# A nanobody against the helical face of ClpS

The surface that this nanobody covers on bacterial ClpS, the ATP-dependent Clp protease adapter protein, is built mostly from helices, with loop residues at its edge. It mixes nonpolar side chains with polar ones that can form hydrogen bonds. All structures and binding outcomes described here are computed, not measured.

The target sequence is: MTQTRQTRVPFTAGISAGPQTTYRPLETEEASEQAVSDEPPMYRVLLLNDDFTPMDFVVQILMQLFGMTFDQANAVMLEVHHYGRGVCGEFTREIAETRVSQVNQIAREHEYPLMCVMERAD

The starting nanobody sequence is: EVQLVESGGGLVQPGGSLRLSCAASGFIFRGFFMSWVRQAPGKGLEWIGSIFGFGSTKYNPSLQSLVTISRDNSKNTLYLQMNSLRAEDTATYYCARESLIILAMDYWGQGTTVTVSS

The two are predicted to dock like this:
Amino acid sequence: MTQTRQTRVPFTAGISAGPQTTYRPLETEEASEQAVSDEPPMYRVLLLNDDFTPMDFVVQILMQLFGMTFDQANAVMLEVHHYGRGVCGEFTREIAETRVSQVNQIAREHEYPLMCVMERAD
Amino acid sequence: EVQLVESGGGLVQPGGSLRLSCAASGFIFRGFFMSWVRQAPGKGLEWIGSIFGFGSTKYNPSLQSLVTISRDNSKNTLYLQMNSLRAEDTATYYCARESLIILAMDYWGQGTTVTVSS
């Protein structure tokens, strides 16, 4: 049972998966295109550099969990390496929290110290 | 359709060496971790090792000195080199694709059988 600040989507757990979220009732993407700046805030999901996580692990995370092409994922991996951090995408709070949790869980299962975090994108 | 096809199995004498191949198709091979797993007759599955898209490897510590995993991304092919084979290495050898989404191996080949016997 997890009780960290990045844990569990507070109230909309059914919107956790990327492709599946496009088929849920009250589709977030259509709602967010309706209003000028009154939509829920977006969050930027980031990977942080470290000296121990292999670059190809980062690429595979980006392709599999964030839907990037190989070239996109490789470019983001190089940003992480060169600038200390790289942007994986922007999401609503619930989705961003889920992606952060998934990446960190996967990294720990492979015994890598890779850190994924989120920040408000405004 | 994802397909994994192992080859290179057969009869080999104790002390011998063998190289297995796994031809992959239906997905972007270089973007996936790949694994070798074996199953001896009447036994459970034993993980041999995994290899990342750009060649980083992890091995079962009990087999690390006996095996080498490699891949050729230009040929979509995974390899397992085995040396100093013993009777207990007799098994069916499978290649498998790892899914980070389900945290398990999601596609397996049909296996290729290696028999170590004089």

Residues are numbered sequentially along each chain, not by an antibody scheme. All three binding loops of the nanobody, CDR1, CDR2 and CDR3, reach the target. Each mutant is made from and compared with the template, meaning the best design so far.

## The CDR3 and CDR2 sides of the interface

Should the binder carry L103Y, its predicted affinity for the target holds about steady. In the template, this CDR3 leucine rests against target Q105 and I106. The tyrosine mutant cannot be placed reliably, so its contacts offer no explanation, and the template keeps L103.

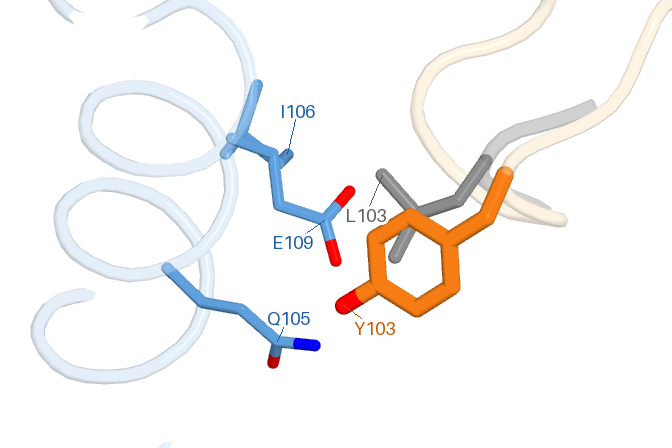
L103Y beside target Q105, I106 and E109, with the old side chain in gray, the new one in orange and target residues in blue. These views use one predicted model apiece and draw its polar contacts as dashes; the text follows the consensus of the predictions, so the two can differ.

With F52L+S56T applied, predicted binding is enhanced. In CDR2, F52 lies against target P54, D56, F57 and Y112, while the smaller leucine keeps only P54 and D56. Binder residue 56 just grazes that same pair as either serine or threonine.

The nanobody shifts: its G53 backbone hydrogen-bonds to target D56, F33 also meets D56, and F54 reaches target M55, although E98 loses its hydrogen bond to target H110. CDR2 may sit more snugly this way, but neither mutation can be credited alone. Both enter the template.

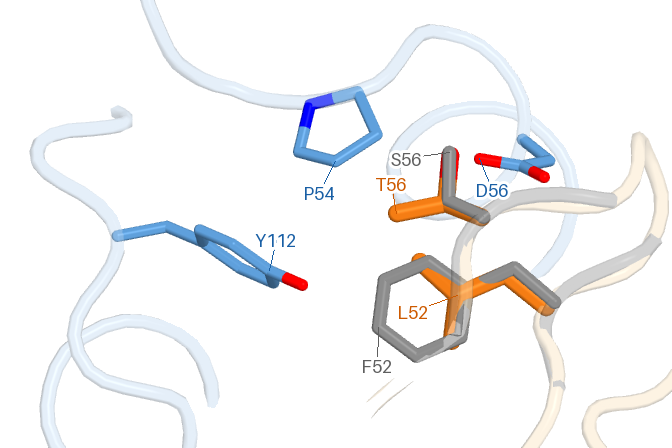
F52L+S56T near target P54, D56 and Y112.

## The stretch around target Q60 to Q64

G31L yields a binder that is expected to grip the target less firmly than the template does. This CDR1 glycine only brushes target Q60, M63 and F70, and the mutant has no dependable pose. A leucine may crowd the spot, or the loop may need the backbone freedom of glycine.

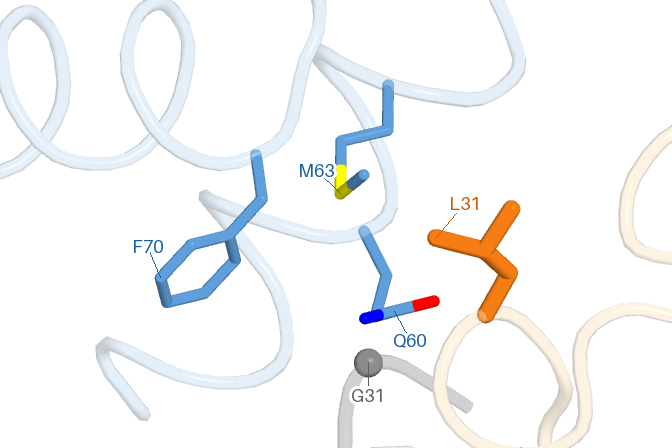
G31L facing target Q60, M63 and F70.

Introducing G31S+Y59F is predicted to lower binding. Binder Y59 has no consistent contact with the target, and the mutant's placement is uncertain. Even a small serine may be unwelcome at position 31, but removing the Y59 hydroxyl could also matter indirectly. Neither mutation is kept.

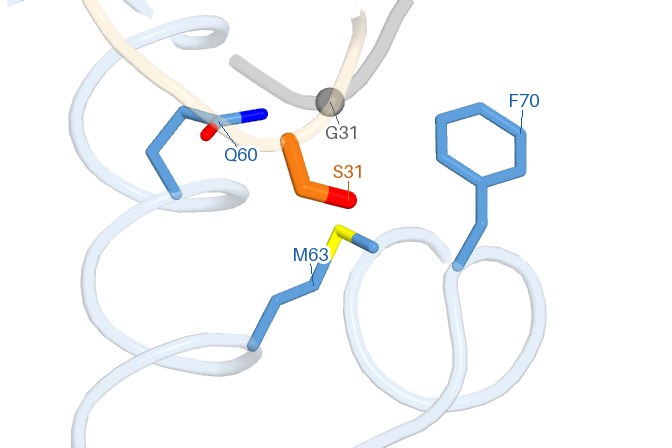
G31S next to target Q60, M63 and F70.

Our model estimates that S99N diminishes binding. Serine and asparagine alike make only glancing contact with target Q64 from this CDR3 position. The binder moves and its I101 comes against target L65, yet these contacts do not explain the decline. S99 stays.

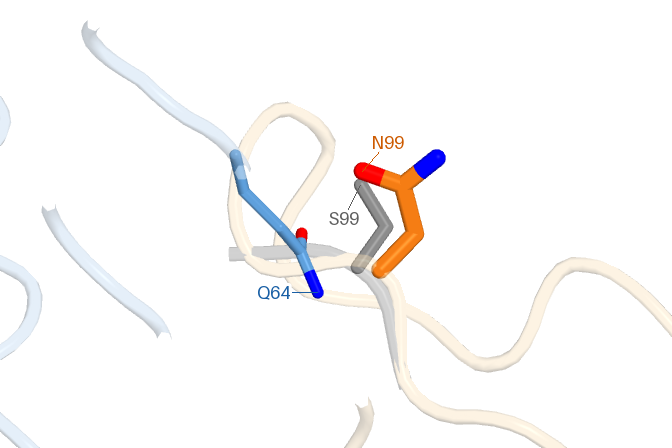
S99N alongside target Q64.

## Nonpolar side chains of CDR1 and CDR2

Should the binder carry F54M, its affinity is expected to stay about the same. The CDR2 phenylalanine covers target M55, D56, V59 and F70. Methionine retains D56 and F70, along with the backbone hydrogen bond to D56. As the pose adjusts, binder L103 gains target Q105 and binder F33 loses target D56. A long, flexible nonpolar chain seems an adequate substitute for the ring, but the template keeps F54.

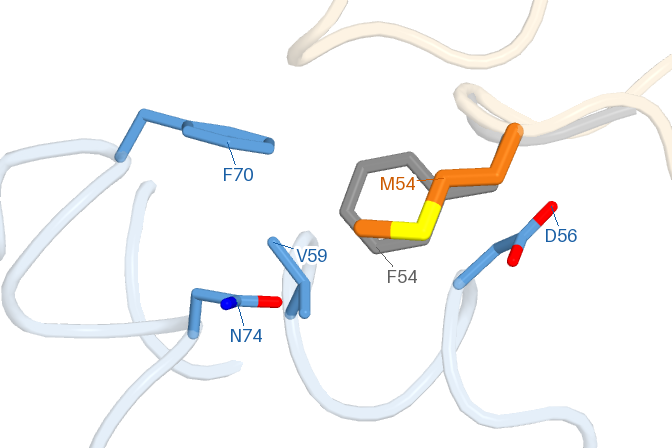
F54M among target D56, V59, F70 and N74.

With F33Y applied, modelled binding is reduced. F33 in CDR1 presses against target D56, F57, Q60 and H110, and makes a backbone hydrogen bond with Q60. No trustworthy pose emerges for tyrosine. Since it adds only a hydroxyl, the ring may already use all the available room, and the mutation is dropped.

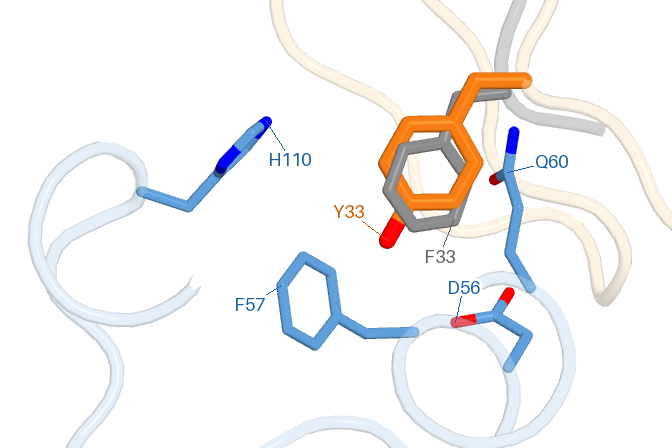
F33Y with target D56, F57, Q60 and H110.

I28F yields a binder predicted to hold the target less firmly. I28, early in CDR1, leans on target M63, a natural pairing of nonpolar side chains. Where the phenylalanine would sit is unclear, though its larger, flat ring may fit less well. I28 remains.

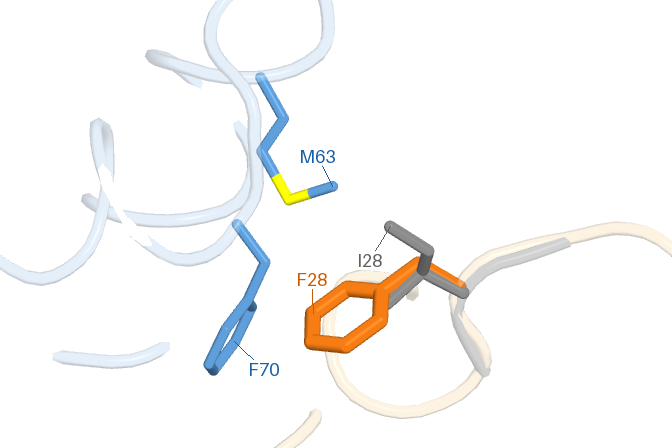
I28F near target M63 and F70.

Introducing L52K lowers predicted binding sharply. Binder L52 touches target P54 and D56, and the lysine mutant cannot be positioned with confidence. A nearby aspartate might seem to invite a positive charge, but partly burying lysine means stripping away its water, a cost that probably goes unpaid here. The leucine is retained.

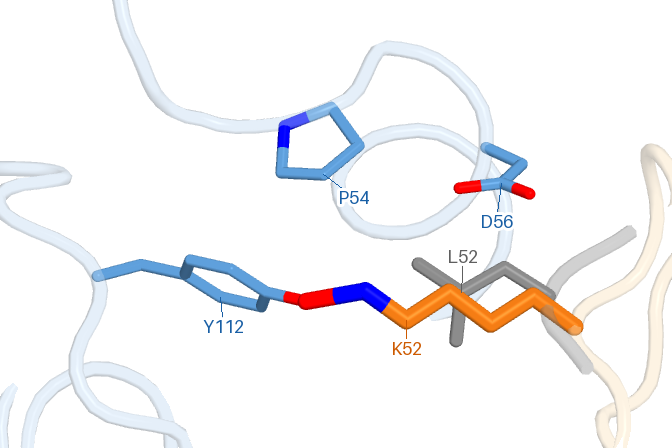
L52K beside target P54, D56 and Y112.

Our model estimates that F33T boosts binding greatly. Threonine gives up the ring's packing against target D56, F57, Q60 and H110, and instead hydrogen-bonds to Q60. The nanobody resettles, forming backbone hydrogen bonds from its G31 to target Q64, from G53 to target Q60 (replacing its bond to D56), and from T56 to target D56.

Together with F33Y, this suggests that a bulky ring keeps the loops from their best polar partners. A side chain with many contacts can still be in the way. T33 joins the template.

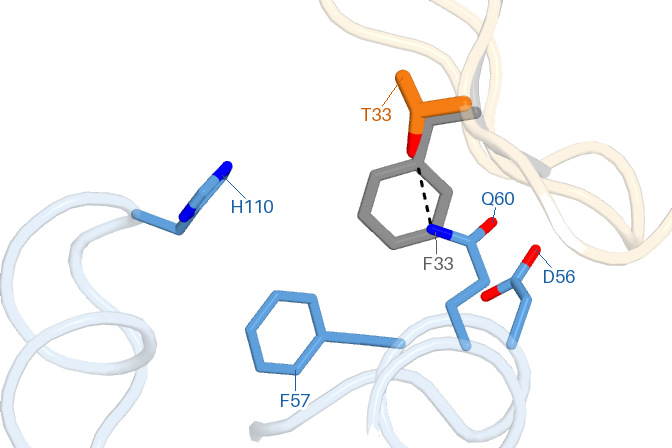
F33T among target D56, F57, Q60 and H110.

## The patches at target I61 and F70

Should the binder carry R30K+L100I, its computed affinity falls. Lysine rests on target F70 as arginine does. In CDR3, isoleucine keeps leucine's contacts with target F57, Q60, I61, Q64 and I106, plus the backbone hydrogen bond to Q64. A shift also brings binder I101 against Q64. The contacts neither explain the loss nor single out a mutation, and both are set aside.

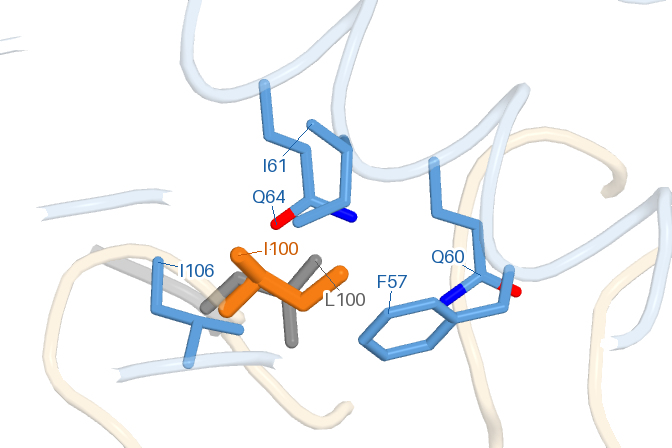
L100I against target F57, Q60, I61, Q64 and I106.

With F54Y applied, binding is predicted to weaken. Tyrosine preserves the contacts with target D56, V59 and F70 and adds a hydrogen bond to target N74, but no longer packs against target M55. The new bond may not repay the cost of putting a hydroxyl in a largely nonpolar site. F54 stays.

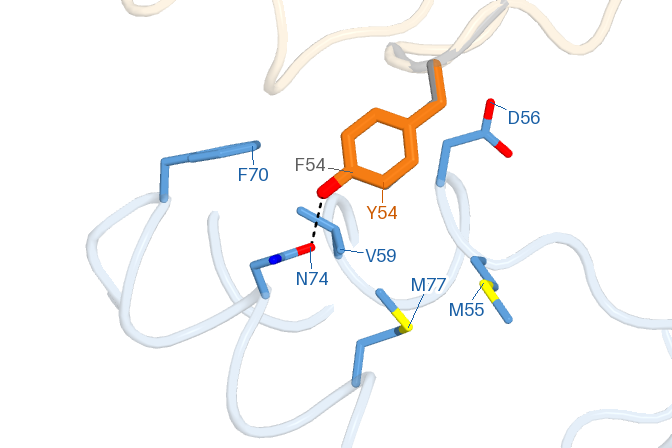
F54Y surrounded by target M55, D56, V59, F70, N74 and M77.

G31D+L100I yields a binder modelled to grip the target far less firmly. In the template, both G31 and L100 make backbone hydrogen bonds with target Q64, while the mutant has no reliable pose. L100I accompanies a smaller loss when paired with R30K, so suspicion falls on the charged aspartate, in keeping with the other replacements of G31. Neither mutation is isolated here, and neither is kept.

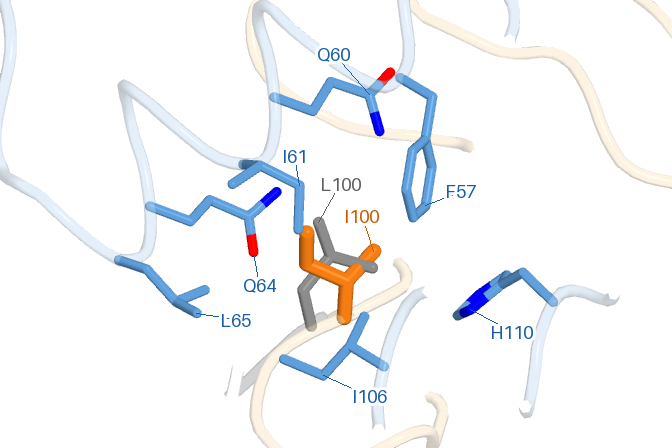
L100I near target F57, Q60, I61, Q64, L65, I106 and H110.

## CDR2 around target D56

Introducing L52Q is expected to lower binding steeply. In the current template, leucine contacts target P54, D56 and F57. Glutamine keeps only D56 and adds a hydrogen bond to target Y112. Binder T33 gains a backbone hydrogen bond with target Q60, but G53 and G55 lose theirs to target Q60 and D56 respectively, and T56 leaves target P54. As with lysine, a polar side chain seems a poor support for this loop, so L52 remains.

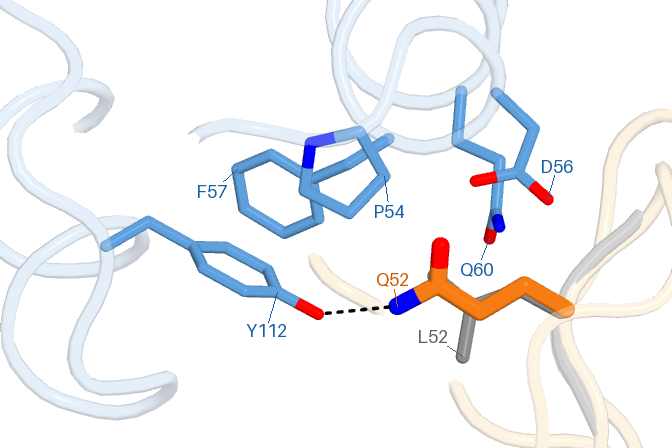
L52Q with target P54, D56, F57, Q60 and Y112.

Our model estimates that L52F+G53R greatly diminishes binding. The pair restores the starting ring at position 52 and puts a long, charged side chain on the residue whose backbone bonds to target Q60. The mutant's placement is unresolved. Crowding is plausible, although the blame cannot be divided, and the template is unchanged.

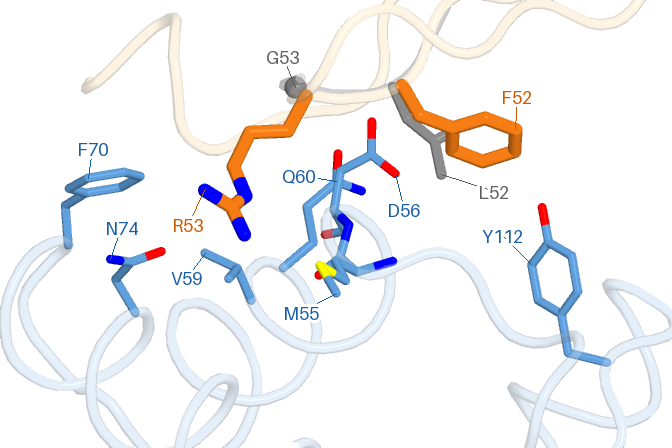
L52F+G53R near target M55, D56, V59, Q60, F70, N74 and Y112.

## The neighbors of target F70

Should the binder carry R30I, its predicted affinity rises. Both side chains lie on target F70 from CDR1, so the partner is the same. A compact nonpolar group may suit that ring better than a flexible, charged one. I30 is carried forward.

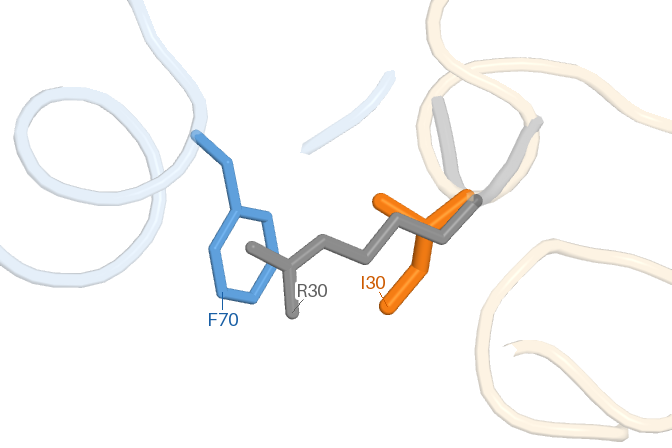
R30I against target F70.

With I30V+F54A applied, computed binding is reduced. The pose shifts, with valine still touching target F70. Alanine keeps the packing and backbone hydrogen bond at target D56 but loses target M55, V59 and F70. That lost nonpolar coverage is the likelier cause, though the shorter valine may contribute. Neither mutation is adopted.

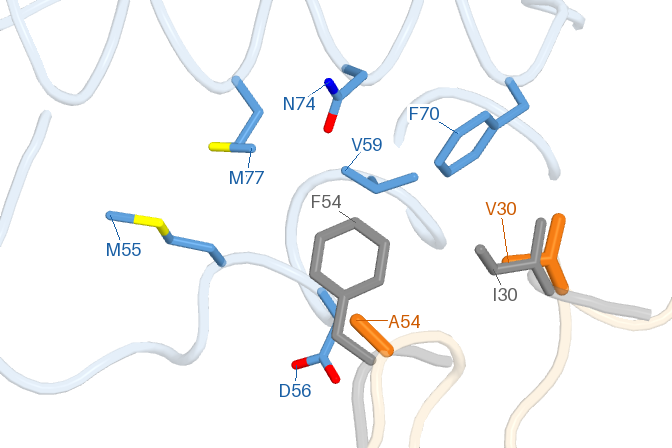
I30V+F54A with target M55, D56, V59, F70, N74 and M77.

## The interface as a whole

The best design carries R30I+F33T+F52L+S56T. It is predicted to bind far better than the starting nanobody, and its interface is modelled with confidence.

Its sequence is: EVQLVESGGGLVQPGGSLRLSCAASGFIFIGFTMSWVRQAPGKGLEWIGSILGFGTTKYNPSLQSLVTISRDNSKNTLYLQMNSLRAEDTATYYCARESLIILAMDYWGQGTTVTVSS

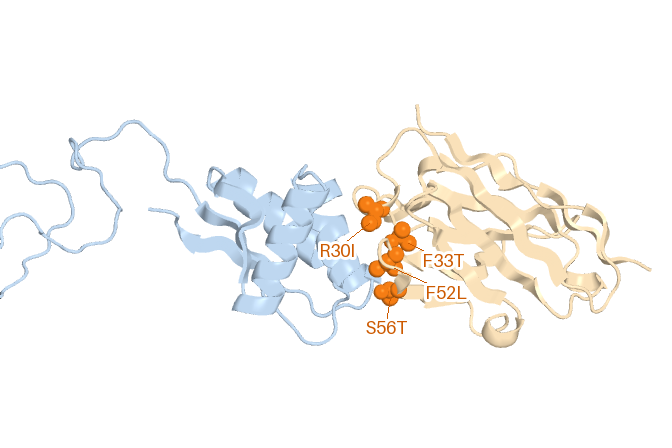
The final complex, with the target in pale blue, the binder in pale orange and side chains that differ from the start as orange spheres.

The predictions favor nonpolar side chains arranged around hydrogen bonds to target D56, Q60 and Q64. Binder I28 meets target M63, I30 meets target F70, and L52 lies against target D56 and F57. Position 54 suits a large nonpolar residue, phenylalanine or methionine, that reaches target F70. In CDR3, L100 spans target Q60, I61, Q64 and I106, while position 103 accepts leucine or tyrosine.

For the polar contacts, the predictions favor small binder residues: glycines at 31, 53 and 55 bond through the backbone, T33 bonds to target Q60, and T56 to target D56. Binder K58 and E98 add hydrogen bonds to target Y112 and H110, though no mutant tests them.

The changes to avoid in the binder, by these predictions, are aromatic rings at 28 or 33, replacing G31, polar or charged residues at 52, tyrosine at 54 and asparagine at 99. Arginine at 53, alanine at 54 and isoleucine at 100 are suspect too, though each appears only alongside another mutation. On this surface, an added hydrogen bond seems most useful when the loops can sit close and their nonpolar anchors stay in place.